Engineer: An arginine at the end of a target helix stands out at this site, with both helices of the starting minibinder gathered around it. The target is a P-loop containing nucleoside triphosphate hydrolase protein.

Target sequence: MGKLIVLTGLDGSGTSTVAEHLHMADSGSTKLKSPPFPFSTNRHELDEKLYSVSPASHYLYYLASNVYLSELINDTMSKKDGNVYCVRYFIDTVVSHRAKGVDVAYEYETNLYSIRKPDYIFYLDVEEEERQKRLNLRGRGFLDNQLDDKELLNRFLKEFNSLEGEFIRISTTNRNIDEIVQEIQSYIK

Starting binder, 63 residues: MFILGYDTDNMDSEDLFDLFLMLLSKYGLLNKFDEEEYYKYFRKFKKEVKENGFDEEEFIKSL

Backbone model:
Amino acid sequence: MGKLIVLTGLDGSGTSTVAEHLHMADSGSTKLKSPPFPFSTNRHELDEKLYSVSPASHYLYYLASNVYLSELINDTMSKKDGNVYCVRYFIDTVVSHRAKGVDVAYEYETNLYSIRKPDYIFYLDVEEEERQKRLNLRGRGFLDNQLDDKELLNRFLKEFNSLEGEFIRISTTNRNIDEIVQEIQSYIK
Amino acid sequence: MFILGYDTDNMDSEDLFDLFLMLLSKYGLLNKFDEEEYYKYFRKFKKEVKENGFDEEEFIKSL
């Protein structure tokens, strides 16, 4: 039976890289990313316009994308037996918006929506100096700069820590990608 | 511009980096380069996409 595996972490933590390597090492698996199409269309403009003016509307946009992504995941897993690796998910939406002062619940099931609960969430942990190096090498977008504000960074970390029972922490600092992938694979049953 | 079936017009650097990794995976190159090479080639990819000058076959040949 296929598993839903989410990769999360701060910007620059390596979620895309780790997910791609996991996917390529796992025949028959699927890789998805939050937000999915069509929510990914015009995402930059929405991030720039909503980020500081209306964090609540920014949250609602990403929540809608998570509800839709959950339906894509359900459809995929109904048709295939392979694992699904998802680059970010509902946990990212909750943490990032709580850090911005939006009072949002970490609840997969409500009267209004149902979001598929992951079988595994891996939080990719990276030392700040290495995270900054990775962001600089990749190139920075609008949201990549937000965590240069140390107060906001601390709020992100606090909000992830409030959910520490929900994820498995994986250190990525100065580690070979194969070691990281093998460690993650050792948890997946 | 569409690459691997994805519309790139509104992708940020993180989205483009993910797409770049998928492209390398398609050609069996995901583990071929060291870290400096990966980022060098990614910057070339990003520039060509931003300038609408990206051609998949030519880009892969240039690696």

Analyst: That is the target's R138, met by binder residues E14, F17, F42 and K46. The binder's first helix also runs past the target's basic K31, K33 and R43 toward its E20 and M24. All structures and changes in binding here are computed predictions, with no measurement to confirm them.

Engineer: Is the variant with N to Y at position 10 and D to I at position 18 predicted to strengthen or weaken binding?

Analyst: It is predicted to weaken it greatly, so the starting design remains the parent, our best so far. Binder N10 hydrogen-bonds to target N42 and H44, while D18, in the first helix, forms a salt bridge with target K31. The variant cannot be placed reliably. Isoleucine cannot make that bridge, but either mutation could be responsible.

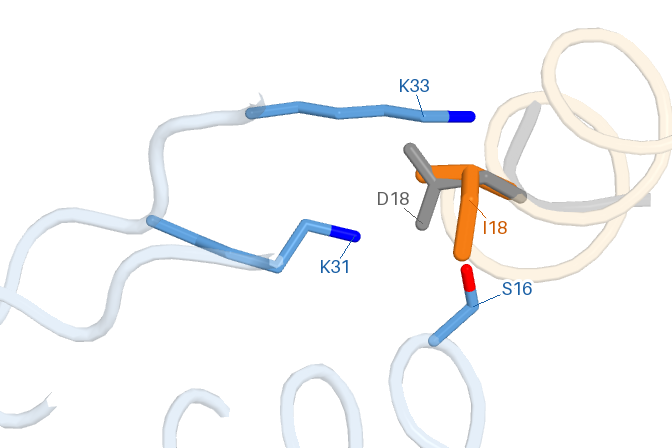
D to I at position 18, overlaid on the parent's pose, with the old side chain gray, the new one orange and target S16, K31 and K33 blue. Each close-up shows one of several predicted models, with close polar atoms joined by dashes; the description keeps to bonds found in a majority of the models.

Engineer: Do I to L at position 3 and E to D at position 14 give better predicted affinity than the parent has?

Analyst: No, predicted affinity is about equal, and the parent stays. Binder position 3 has no lasting contact either way. E14 lies against target R138, close to the target's acidic D11 and D144. The shorter aspartate instead forms salt bridges with target K33 and R138, but binder D12 stops resting on target H44. These gains and losses may cancel.

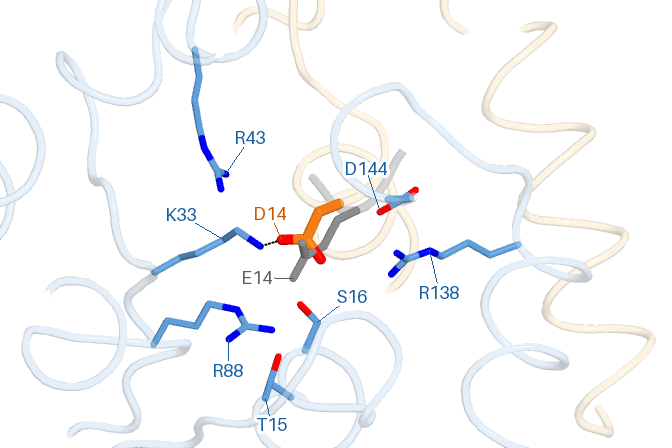
E to D at position 14, with target residues including K33, R138 and D144.

Engineer: Should I expect D to W at position 15, L to N at position 30 and K to T at position 46 to boost binding?

Analyst: No, expect a steep decline. In the parent, D15 pairs with target K33 and R43, L30 nestles against target E20, H21 and M24, and K46 hydrogen-bonds to the target's R138 backbone. No trustworthy complex emerges for the variant. Lost charge pairing, poorer nonpolar packing and shorter reach are all plausible causes.

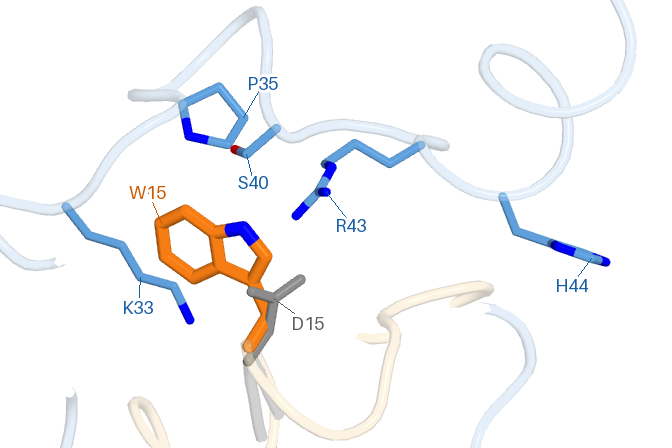
D to W at position 15, with target residues including K33, R43 and H44.

Engineer: Does the variant with M to R at position 22 and R to M at position 43 represent a predicted improvement?

Analyst: No, modelled binding is neither better nor worse, so neither mutation is kept. Both original residues only graze the target. Binder M43 now leans on target R138 and G139, but R22 brings positive charge near target K31, and binder D12 and E14 lose packing. It looks like an even trade.

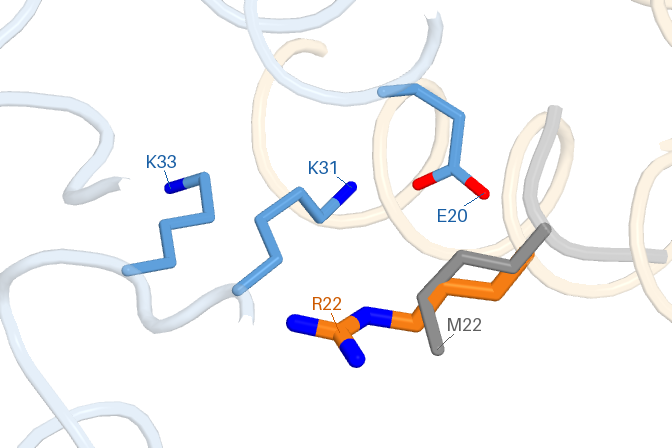
M to R at position 22, with target E20, K31 and K33.

Engineer: With D to L at position 12 and E to W at position 14, can the variant out-bind the parent in the predictions?

Analyst: No, it is predicted to fall far short. Binder D12 forms a salt bridge with target R43 and touches H44, and binder E14 lies against target R138. The variant's position on the target is uncertain. Exchanging acids for bulky hydrophobic groups probably suits this arginine-rich area poorly.

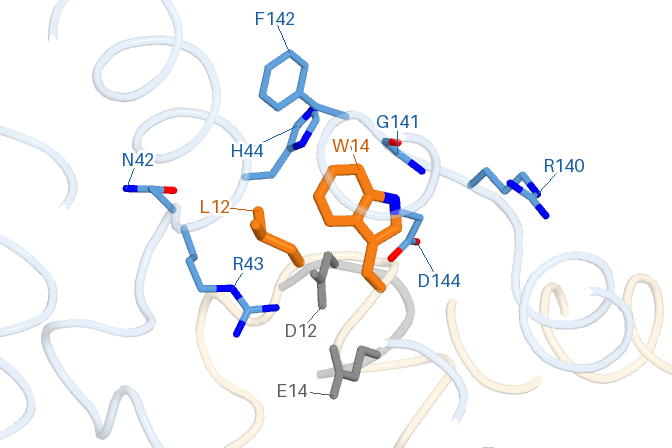
D to L at position 12 and E to W at position 14, with target residues including R43, H44 and D144.

Engineer: How do M to E at position 22 and S to N at position 25 change predicted affinity?

Analyst: They are predicted to raise it, and this variant becomes the parent. Where methionine only brushes target K31, E22 lies against it and forms a salt bridge, despite the target's acidic E20 nearby. Binder N25 keeps serine's hydrogen bond to E20 and contact with target M24, and adds packing against E20. Binder N31 trades a hydrogen bond to target H21 for contact with M24. Both charge pairing and a snugger polar fit may contribute.

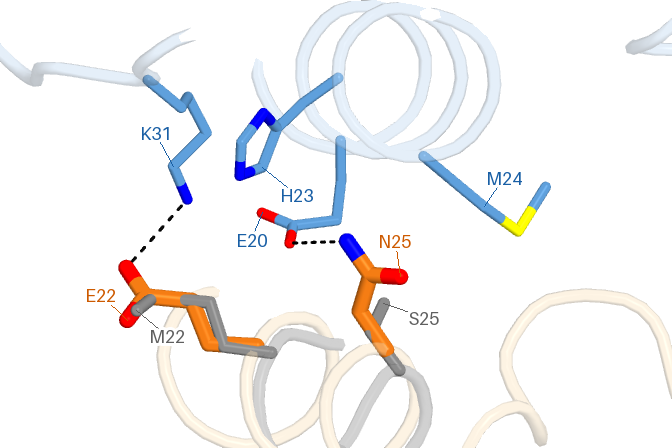
M to E at position 22 and S to N at position 25, with target E20, H23, M24 and K31.

Engineer: Are F to Y at position 17 and E to M at position 22 predicted to strengthen or weaken binding?

Analyst: They are predicted to weaken it sharply. Either ring at binder position 17 rests on target R138. Methionine still touches target K31 but gives up the salt bridge, and binder D18 loses a hydrogen bond to target S16. New contacts elsewhere, including a bridge from binder E14 to target R88, apparently do not compensate. This fits a useful role for E22, though the added hydroxyl may also cost something.

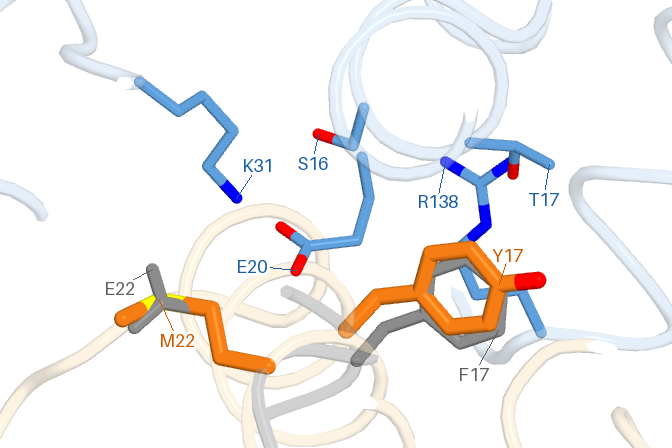
F to Y at position 17 and E to M at position 22, with target residues including K31 and R138.

Engineer: Do L to K at position 29 and R to Y at position 43 give better computed affinity than the parent's?

Analyst: Yes, computed affinity is better, and both carry forward. Position 29 has no stable contact before or after, nor does the parent's R43. Tyrosine reaches from the second helix to lie against target L137 and hydrogen-bond to its backbone. A ring suits leucine's nonpolar surface, and a hydroxyl suits exposed backbone, making Y43 the likelier contributor.

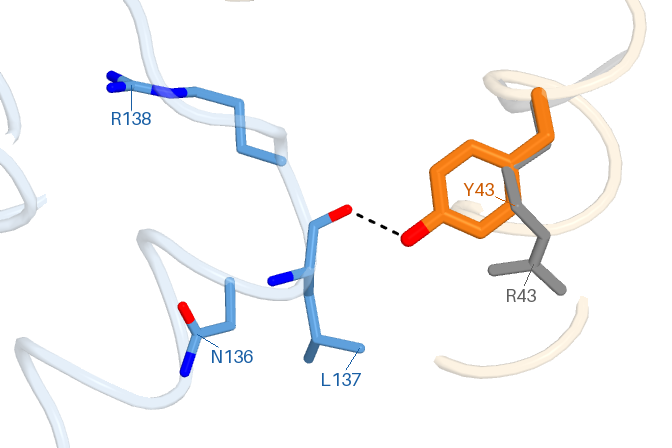
R to Y at position 43, with target N136, L137 and R138.

Engineer: Should I expect a boost from F to Y at position 42 and G to I at position 53?

Analyst: Yes, a boost is predicted, making this the new parent. Binder Y42 preserves phenylalanine's packing against target R138 and adds a hydrogen bond to its backbone. That may explain the gain, although loop position 53, with no settled target contact in either form, could act indirectly.

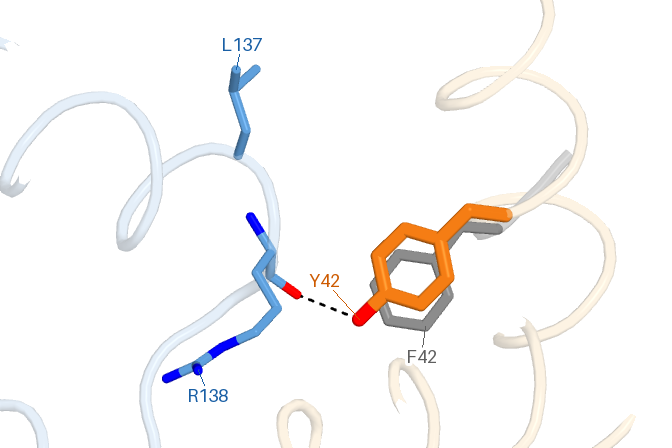
F to Y at position 42, with target L137 and R138.

Engineer: Is the variant with D to E at position 9 and D to S at position 34 an improvement?

Analyst: No, predicted binding is about level, and the parent is unchanged. Both are binder loop positions that make no consistent contact with the target, before or after.

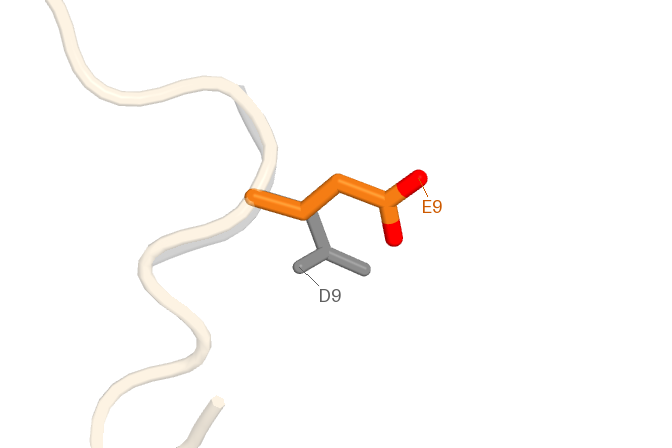
D to E at position 9, with no target residue close enough to show.

Engineer: Can D to S at position 34 with Y to R at position 43 beat the parent?

Analyst: No, its modelled binding falls far short. Binder R43 merely skims target L137, losing tyrosine's packing and backbone hydrogen bond. S34 remains out of steady contact and also appears in the preceding neutral variant, so losing the tyrosine is the likelier cause.

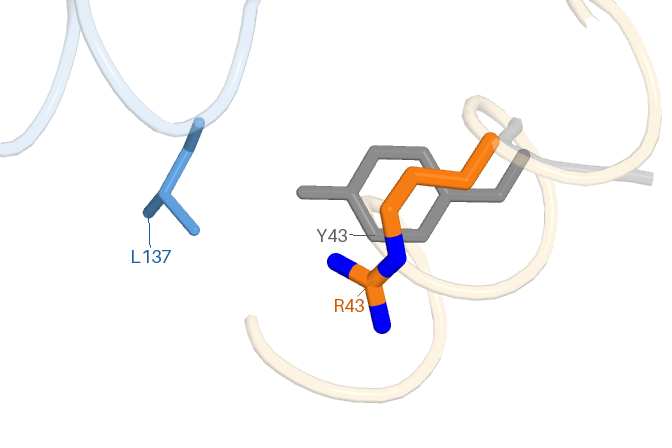
Y to R at position 43, with target L137.

Engineer: How do L to G at position 30 and K to W at position 46 change expected affinity?

Analyst: They lower expected affinity greatly, leaving no dependable bound arrangement. Glycine removes the side chain that covers target E20, H21 and M24, and may loosen the binder's loop. K46 only brushes target R138 in this parent, but a bulky tryptophan could crowd that spot.

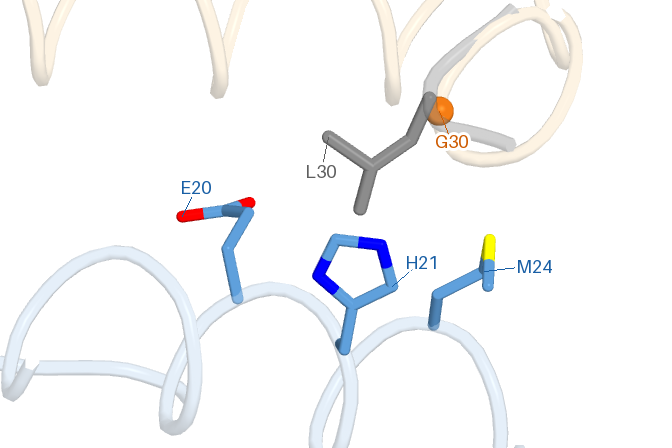
L to G at position 30, overlaid on the parent's pose, with target E20, H21 and M24.

Engineer: Is Y to R at position 43 with D to S at position 55 predicted to strengthen or weaken binding?

Analyst: It is predicted to weaken it. The binder again loses its hold on target L137, and its E14 comes near the target's like-charged D11. Position 55 has no regular target contact either way. The decline is smaller than with the earlier return to arginine, but the shared direction supports keeping Y43.

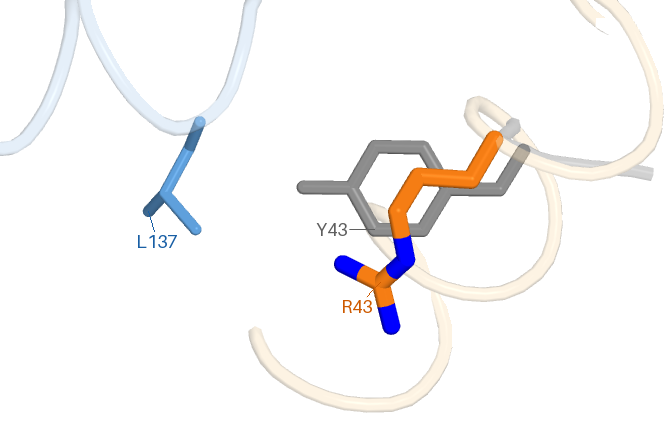
Y to R at position 43, shown with target L137.

Engineer: Do F to I at position 2, K to H at position 26 and Y to F at position 38 give better predicted affinity?

Analyst: Yes, predicted affinity is better, and all three join the parent. They sit in a loop, the first helix and the second helix, respectively. None engages the target steadily before or after, so the contacts do not explain the gain.

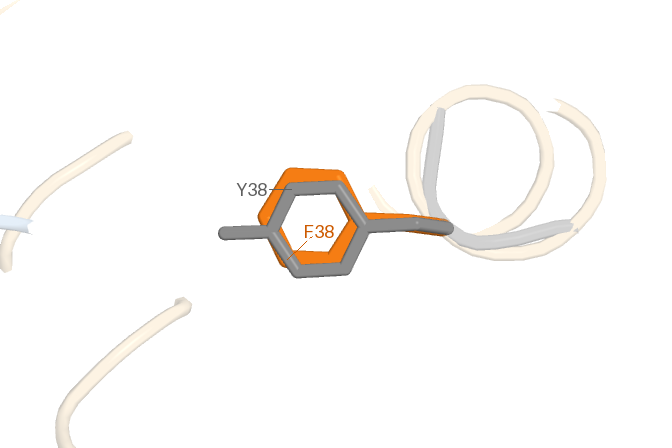
Y to F at position 38, with no target residue near enough to draw.

Engineer: Should I expect N to M at position 25 and Y to V at position 39 to boost binding?

Analyst: No, expect a large decline. Binder N25 hydrogen-bonds to target E20 and fits against E20 and M24, while binder Y39 rests on target L137. The variant has no convincing placement. Methionine cannot supply that hydrogen bond, and valine may be too short to reach L137, so either could matter.

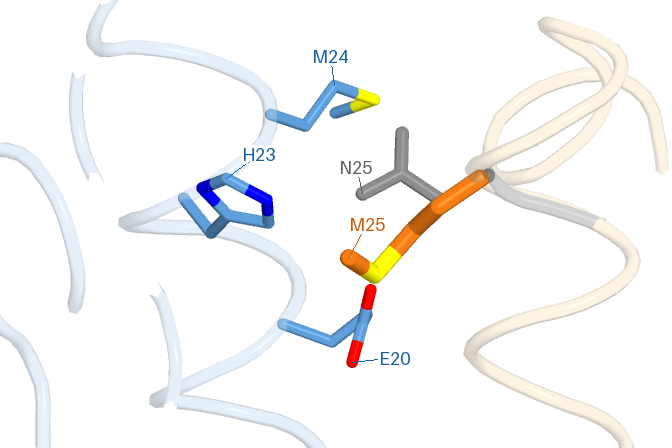
N to M at position 25, overlaid on the parent's pose, with target E20, H23 and M24.

Engineer: Do F to H at position 17 and L to F at position 21 represent an improvement?

Analyst: No, the prediction is a large regression. Binder H17 still lies against target R138. L21 fits against target S16, T17 and E20, whereas phenylalanine leaves S16 and touches target H21, to which binder N31 regains a hydrogen bond. The larger ring may fit this helix poorly, or histidine may be a weaker partner for arginine, but the contacts do not settle it.

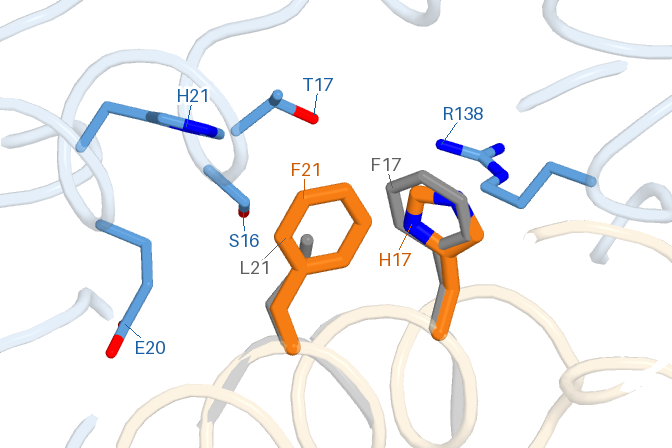
F to H at position 17 and L to F at position 21, with target S16, T17, E20, H21 and R138.

Engineer: Which design comes out best overall?

Analyst: The current parent, predicted to bind far better than the starting design. Its new residues are I2, E22, N25, H26, K29, F38, Y42, Y43 and I53.

Final sequence: MIILGYDTDNMDSEDLFDLFLELLNHYGKLNKFDEEEFYKYYYKFKKEVKENIFDEEEFIKSL

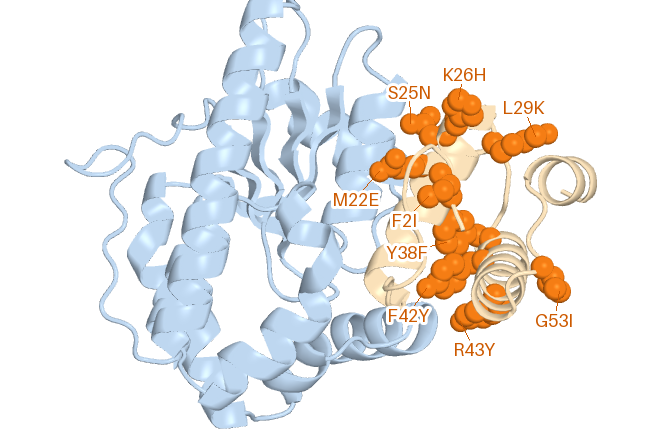
The whole final complex, with the target pale blue, the binder pale orange and side chains that differ from the start as orange spheres.

Engineer: What does this target want from a binder?

Analyst: The predictions favor acidic side chains at binder positions 12, 14, 15, 18 and 22, facing the target's K31, K33, R43 and H44. Along the target helix from S16 to M24, they favor leucines at binder positions 21 and 30 and a compact hydrogen-bond donor at 25. Around target L137 and R138, they favor phenylalanine at binder position 17 and tyrosines at 39, 42 and 43, with Y42, Y43 and K46 hydrogen-bonding to the target's backbone.

They argue against replacing those acids with hydrophobic groups, stripping away L30, enlarging L21 or returning Y43 to arginine. Because the mutations come in groups, each single-position preference is an inference, with the most consistent support for tyrosine at binder position 43.